# A nanobody against TonB from Prevotella

The surface covered on this target, the energy transducer TonB from Prevotella, takes in a helix, the loop beyond it, a short strand and the C-terminal tail. The binder is a nanobody with three binding loops, CDR1 to CDR3. Every structure and binding effect here is computed, so however plausible, none is a measurement.

Target: MEEKASFPGGSDACLKYIADNLRYPDNCINGVLTGLVIVSFTVNEDGNLSDIKVERTLDHMLDEEVIRVVKSMPKWKPAKLNGKAVKSKYTIPVNFRVSELDK

Starting nanobody: QVQLVEYGGGSVQAGGYLRLSCVASGSTISKYTMGWYRQAPGKERELVASILINGRTNYADSVKGRFTISRDNAKNTVYLQMNSLKPEDTAVYYCAARPALINLGDYWGQGTQVTVSS

Predicted complex (target, then binder):
Amino acid sequence: MEEKASFPGGSDACLKYIADNLRYPDNCINGVLTGLVIVSFTVNEDGNLSDIKVERTLDHMLDEEVIRVVKSMPKWKPAKLNGKAVKSKYTIPVNFRVSELDK
Amino acid sequence: QVQLVEYGGGSVQAGGYLRLSCVASGSTISKYTMGWYRQAPGKERELVASILINGRTNYADSVKGRFTISRDNAKNTVYLQMNSLKPEDTAVYYCAARPALINLGDYWGQGTQVTVSS
């Protein structure tokens, strides 16, 4: 693998995109939520995403919201092997901390 | 991508009041824990008040009963109502927004000066 698939602007931009577009379902609105959702998908040769699924669940409705946000992403840069775009699996750990500010 | 701008700072006499505003752009404040920090010269920055996504509020002991944080999601604005001001409240006040995701840093405003004279 000469080049891995990437979100436009890199992995920090990807996480920022998720944070900016995520909506909290009503069942998560107790003001504090900590946990990990792991989402995976295929980055196709054309940069479109397919096979989007949650590998590690935290909360059913939050998992669905993460999937919705991933589906809304712009085209990715595909992985390259020998200068040619190839399909690849990409996995994102989405680590939630909905908590109080530091004193 | 979130930008925060504070308004409403100024000089007042002890016992007076001020209302600070923090106007957000680039994202909706409903996704963030919002708060006000202050920093006086020679002191560390301290949390003054915060409001969680669900509306729960927290206050520093030094301001309880005198300050009130609130937000208006329709105006994308967070407020700090400061009553019964004391010279010890003199500081630069900063608005902060905490994203729901670990690994993203907090967003900060540029600060607004509050000066309380005796």
């Amino acid at each position: 693998m000469e080049e891995k698939a990437s979100f436009p602007g890199g992995s920090d931009a990807c996480l920022k995109y998720i944070a900016d577009n995520l909506r909290y379902p009503d069942n998560c609105i107790n003001g504090v939520l900590t946990g990990l959702v792991i989402v995976s998908f295929t980055v196709n040769e054309d940069g479109n995403l397919s096979d989007i699924k949650v590998e590690r669940t935290l909360d059913h409705m939050l998992d669905e919201e993460v999937i919705r946000v991933v589906k809304s992403m712009p085209k990715w840069k595909p992985a390259k092997l020998n200068g040619k775009a190839v399909k690849s699996k990409y996995t994102i750990p989405v680590n939630f901390r909905v908590s109080e500010l530091d004193k | 991508q979130v930008q925060l701008v504070e308004y409403g700072g100024g000089s007042v006499q002890a016992g007076g009041y001020l209302r600070l505003s923090c106007v957000a752009s680039g994202s909706t404040i409903s996704k963030y824990t919002m708060g006000w920090y202050r920093q006086a010269p020679g002191k560390e920055r301290e949390l003054v008040a915060s409001i969680l996504i669900n509306g729960r509020t927290n206050y520093a002991d030094s301001v309880k009963g005198r300050f009130t944080i609130s937000r208006d999601n329709a105006k994308n604005t967070v407020y700090l109502q400061m009553n019964s001001l004391k010279p010890e409240d003199t500081a630069v006040y900063y608005c902060a927004a905490r994203p729901a995701l670990i690994n993203l840093g907090d967003y900060w405003g540029q600060g607004t000066q509050v000066t309380v004279s005796s």

Numbering runs sequentially along each chain and follows no antibody scheme. Edits always refer to the binder. Each mutant is compared with the baseline, the best design so far.

## CDR3 and its neighbors along the tail

What does T33H+L104Y do, in CDR1 and CDR3? Predicted binding is weaker. Binder T33 normally hydrogen-bonds to the backbone of target S99 and touches target L101, while binder L104 rests on target L15 and K16. The mutant has no reliable pose, and either ring could be too bulky.

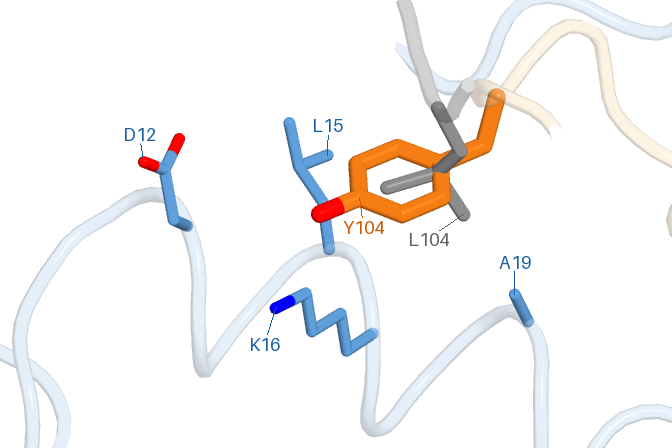
L104Y beside target D12, L15, K16 and A19, with the old side chain gray, the new one orange and target residues blue. In every panel, a dashed line is a polar contact in that particular model; the text follows the consensus of the predictions, so the two can differ.

Can lysine stand in for arginine in CDR3, as R98K? Computed binding goes down. Binder R98 holds three target residues: E100 by a backbone hydrogen bond, L101 by packing and D102 by a salt bridge. With lysine the pose becomes uncertain, suggesting that arginine's reach and branched tip matter beyond its charge.

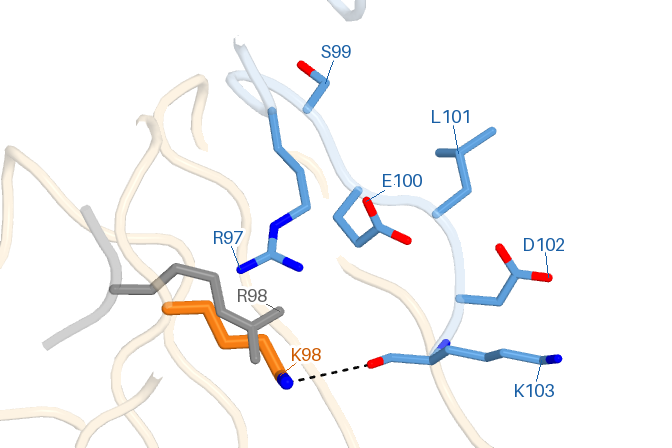
R98K beside target E100, L101 and D102.

How does R98D+A100Y fare in the same loop? It is predicted to bind more weakly. Binder A100 ordinarily touches target Y24 and pairs backbones with target R97. No clear pose emerges; aspartate may repel the acidic tail, or tyrosine may crowd alanine's place.

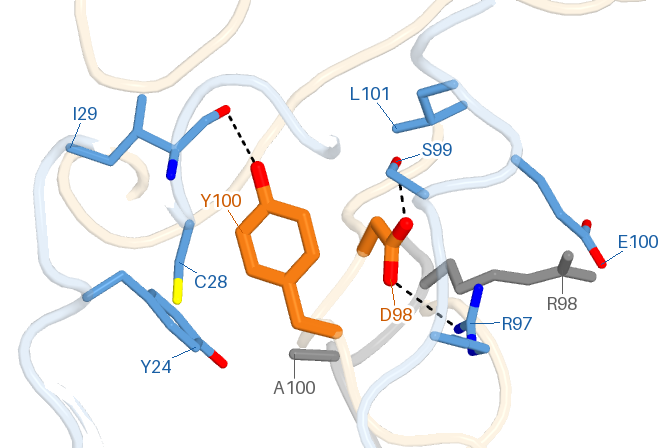
A100Y and R98D near target Y24, R97 and E100.

What about R98V+I102Y, also in CDR3? The pair is expected to hurt. Binder I102 pairs backbones with target N95 and leans on target N95 and R97. Valine cannot supply arginine's polar bonds, but without a dependable pose, tyrosine's share is unknown.

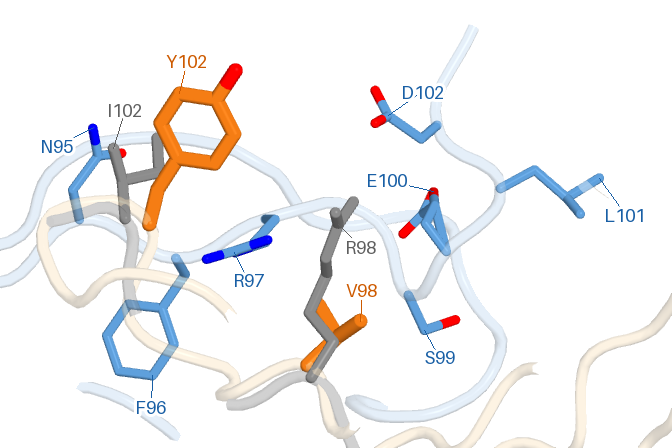
R98V and I102Y near target N95, R97 and D102.

Does adding one hydroxyl, A100S, matter? Predicted binding is weaker, and the binder's placement is unsure. Serine could in principle keep the backbone bond, so a polar group may simply suit target Y24 less well than alanine's methyl.

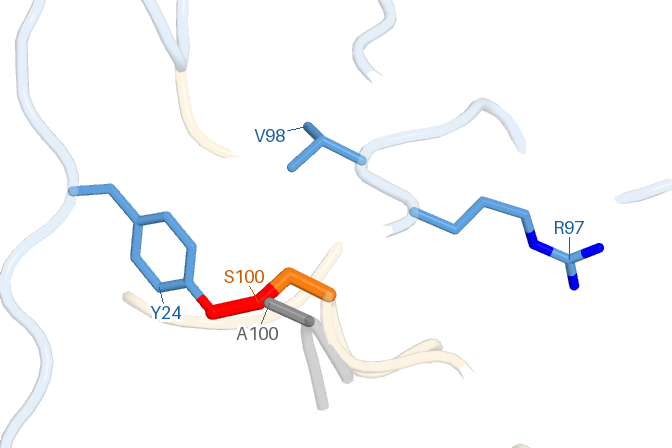
A100S beside target Y24, R97 and V98.

What follows from T33R+R98W, in CDR1 and CDR3? Computed binding drops. Both original side chains meet target L101, and their larger replacements yield no settled pose. An arginine at binder position 33 apparently cannot make up for the one removed.

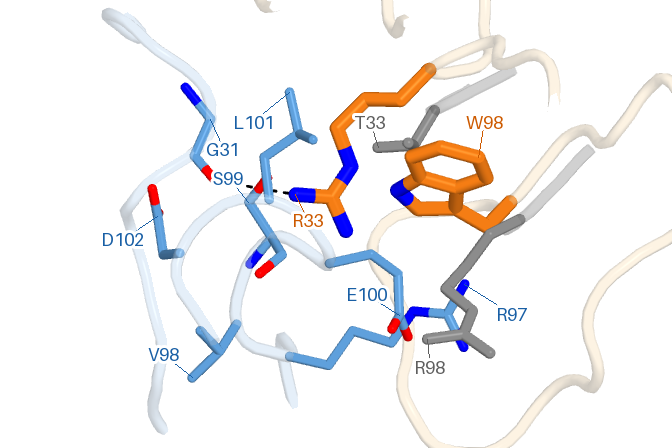
T33R and R98W near target S99, E100, L101 and D102.

And S50D+R98N, in CDR2 and CDR3? This mutant is predicted to bind more weakly, with its pose unresolved. Binder S50 lies against target L101, an awkward neighbor for a charge, though losing the binder's R98 could suffice as an explanation.

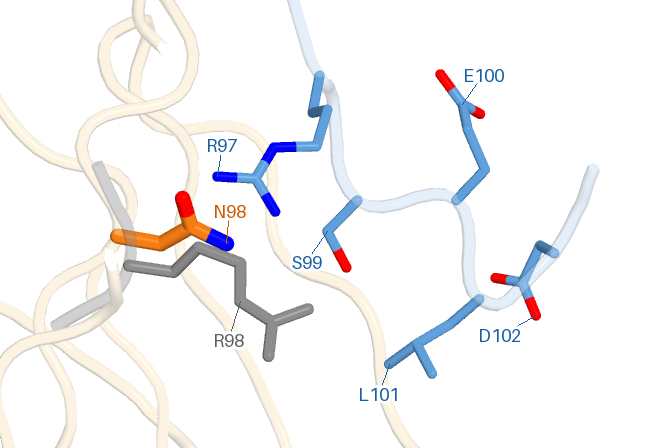
R98N beside target E100, L101 and D102.

## CDR2 and the tip of CDR3

What happens with N58P+L101F, in CDR2 and CDR3? Predicted binding is about the same. Proline gives up the hydrogen bond from binder N58 to target E100, while binder R56 gains a salt bridge there. Binder F101 keeps leucine's hydrophobic patch, target I18, A19, V94 and F96, and adds target L15. Binder I53 slips off target V98. Gains and losses may cancel, and the baseline stays.

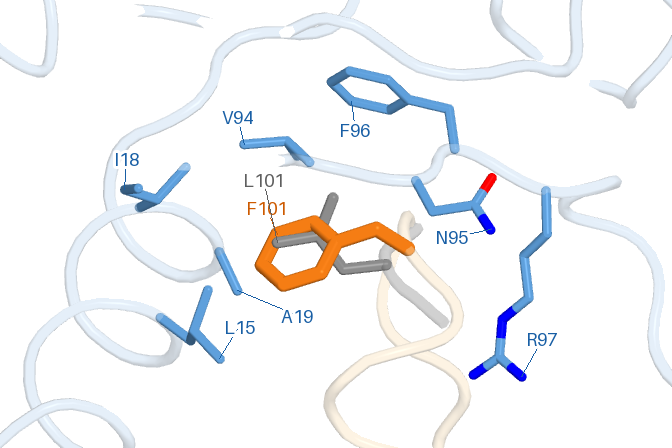
L101F among target L15, I18, A19, V94 and F96.

How does I102T in CDR3 turn out? It is expected to hurt. No trustworthy pose remains, perhaps because threonine is too short to cover target N95 and R97 as isoleucine does.

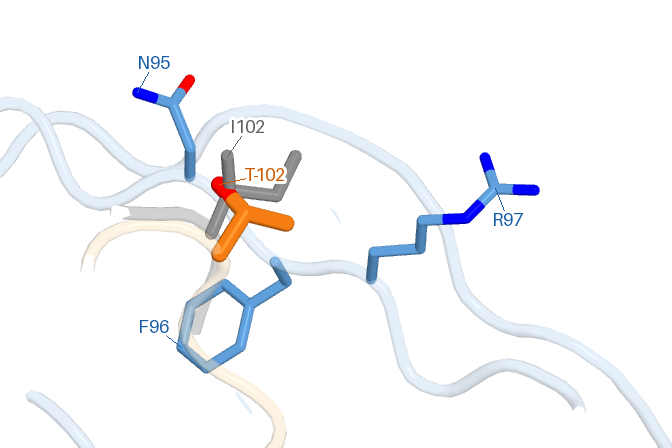
I102T beside target N95, F96 and R97.

What does S50R do in CDR2? Computed binding goes down. Serine fits against target L101, whereas arginine leaves the complex poorly defined. A long, charged side chain probably has too little room there, despite the acidic residues nearby.

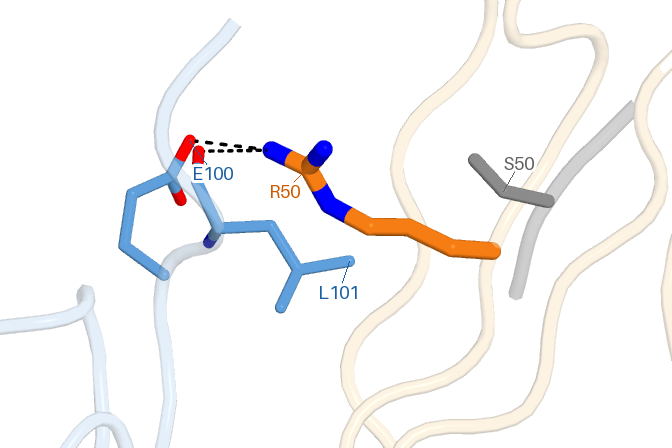
S50R beside target E100 and L101.

What if CDR3 takes I102Q? Predicted binding is essentially unchanged, so the baseline stands. Glutamine keeps the backbone bond and packing with target N95 but loses target R97. Set beside threonine, this suggests that polarity is tolerated here given enough length.

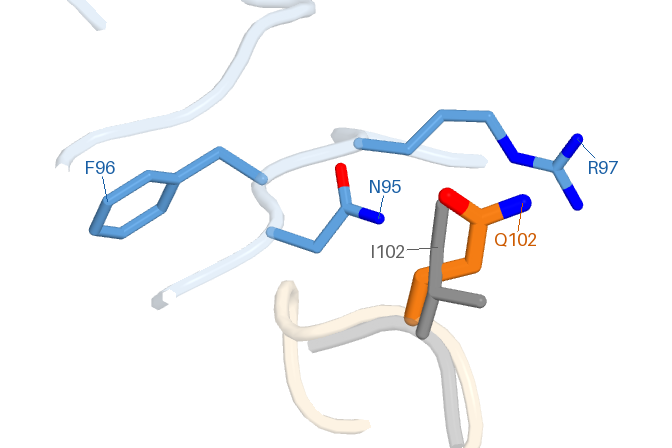
I102Q beside target N95, F96 and R97.

How does G35V+I53F fare, in CDR1 and CDR2? It is predicted to bind more weakly. Binder G35 only grazes target L101, and binder I53 sits against target I29 and V98. Both edits add bulk and the pose turns doubtful, so either might cause crowding.

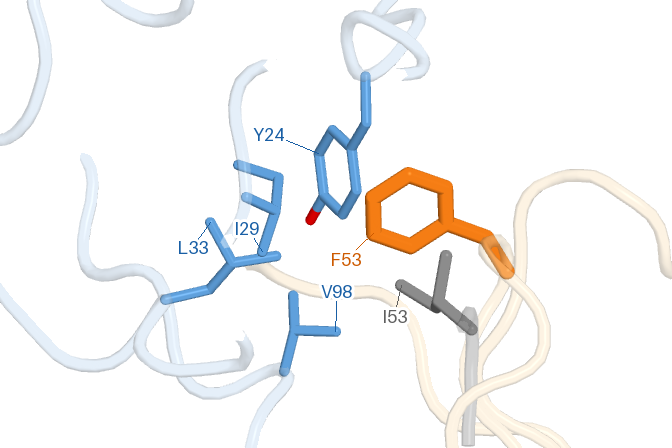
I53F near target Y24, I29, L33 and V98.

## The loops between helix and tail

What comes of L101Y+D106P in CDR3? Predicted binding is much stronger, and this becomes the baseline. Binder Y101 leaves most of leucine's patch to lie against target Y24, C28, F96, R97 and V98, hydrogen-bonding to the C28 backbone. Tyrosine offers both a broad ring and a polar tip. Binder P106, like the aspartate, hardly meets target L101, but may reshape the loop. Neither edit is tested alone.

Elsewhere, binder G26 and S27 gain hydrogen bonds to target K16, and binder R56 forms a salt bridge with target E100. Binder R98 loses its salt bridge, binder A100 its backbone bond to target R97, and binder I53 its contact with target V98, suggesting a wider rearrangement.

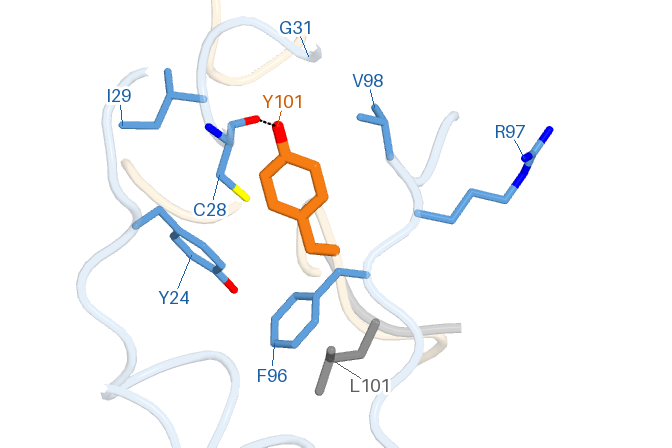
L101Y among target Y24, C28, F96, R97 and V98.

What does T33V+N103D do, in CDR1 and CDR3? Computed binding goes up, and both edits join the baseline. Binder V33 gives up threonine's bond to target S99 but keeps a hydrophobic contact with target L101. Binder N103 has no lasting contact, whereas D103 bonds to target N95, backbone included, and forms a salt bridge with target R97. That charge match is a plausible cause, though the edits are not separated.

Binder Y101 trades its bond to target C28 for backbone pairing with target R97 and packing on target I29. Binder V2 reaches target K16, while binder K31 leaves target Y24 and the R56 salt bridge disappears.

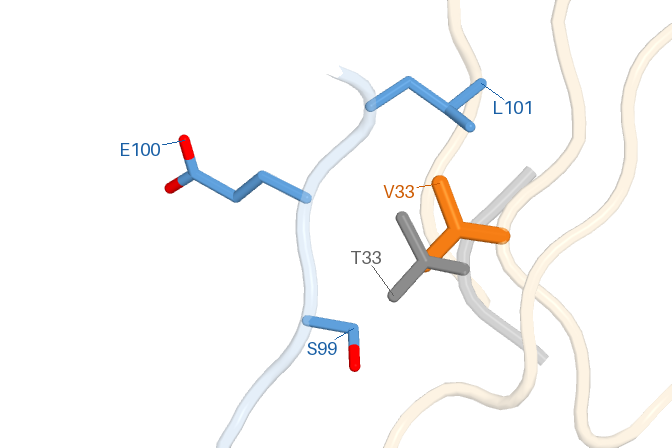
T33V beside target S99, E100 and L101.

How does S50T+Y101E do, in CDR2 and CDR3? Predicted binding is far weaker, with no convincing pose. Binder S50 now just brushes target L101, while binder Y101 nestles among target Y24, C28, I29 and V98. Putting a charge in that largely nonpolar site seems the likelier cost, though threonine may contribute.

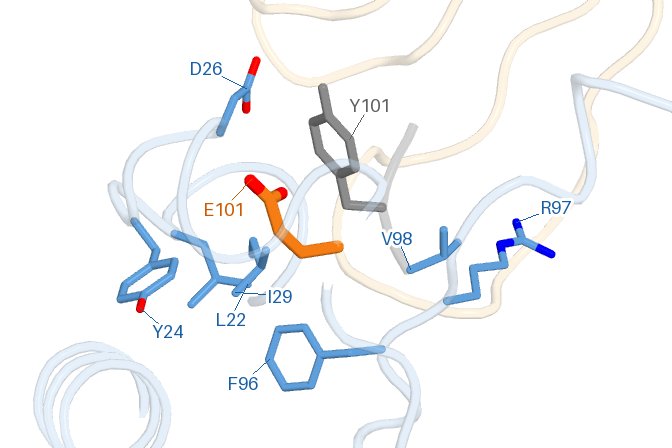
Y101E near target Y24, I29, F96 and V98.

What about S50H+L104R, in the same loops? The pair is expected to hurt greatly, and the pose cannot be pinned down. Histidine may crowd target L101, while arginine replaces leucine's packing on target L15 and K16 with a positive charge near that lysine.

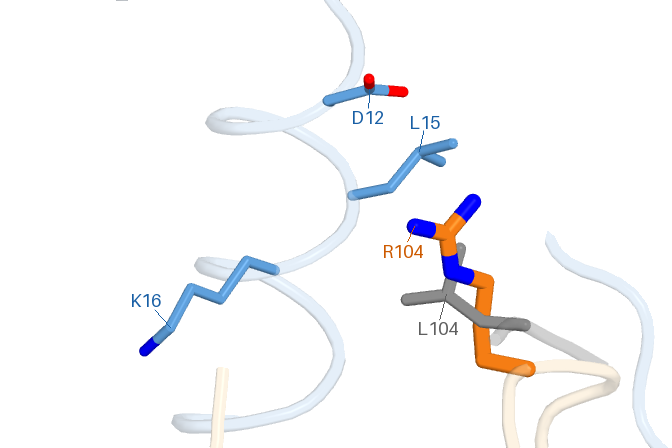
L104R beside target D12, L15 and K16.

What does I53T do in CDR2? It is predicted to bind much more tightly and becomes the baseline. Neither isoleucine nor threonine holds a steady target contact at this stage. Binder K31 regains target Y24, and binder P99 loses a backbone bond to target S99. These shifts do not explain the size of the gain.

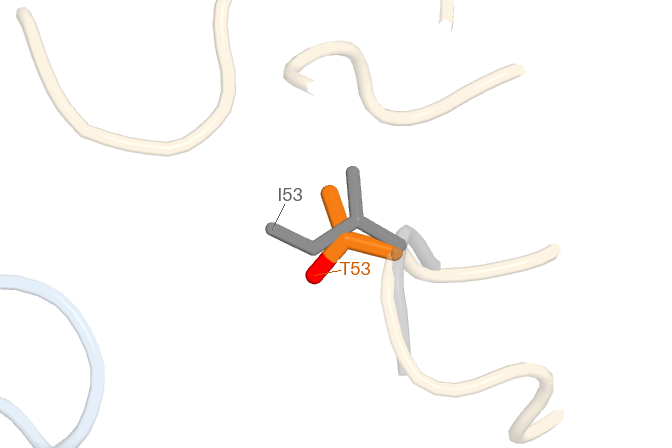
I53T, with no target residue close enough to be drawn.

## The whole interface

The best design carries T33V+I53T+L101Y+N103D+D106P. Its predicted binding is far stronger than the starting nanobody's, and its modelled interface is well defined.

Final nanobody: QVQLVEYGGGSVQAGGYLRLSCVASGSTISKYVMGWYRQAPGKERELVASILTNGRTNYADSVKGRFTISRDNAKNTVYLQMNSLKPEDTAVYYCAARPAYIDLGPYWGQGTQVTVSS

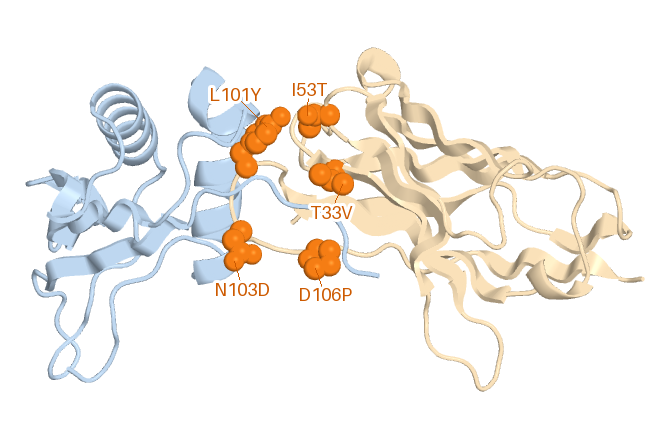
The final complex, with the target pale blue, the binder pale orange and the changed side chains as orange spheres.

The predictions favor a CDR3 that spans helix, strand and tail. Binder Y101 supplies an aromatic ring for target Y24, I29 and V98. Hydrophobic binder I102 now fills the patch around target I18, A19, V94 and F96, and binder L104 covers target L15 and K16. Binder D103 hydrogen-bonds to target N95 and lies against target R97, although that salt bridge does not persist in the final model.

At the tail, the predictions favor arginine at binder position 98, again salt-bridged to target D102, with binder V33, Y37, L47 and A96 around target L101. On the helix, polar binder S27, K31 and Y32 bond to target D20. Away from direct contact, threonine is favored over isoleucine at binder position 53.

The predictions argue against replacing binder R98, even with lysine, and against enlarging binder S50. In the starting arrangement, they also disfavor serine at binder position 100 and threonine at 102. Charges at binder positions 101 and 104, and bulk at 33, look unpromising too, though that evidence comes only from paired edits.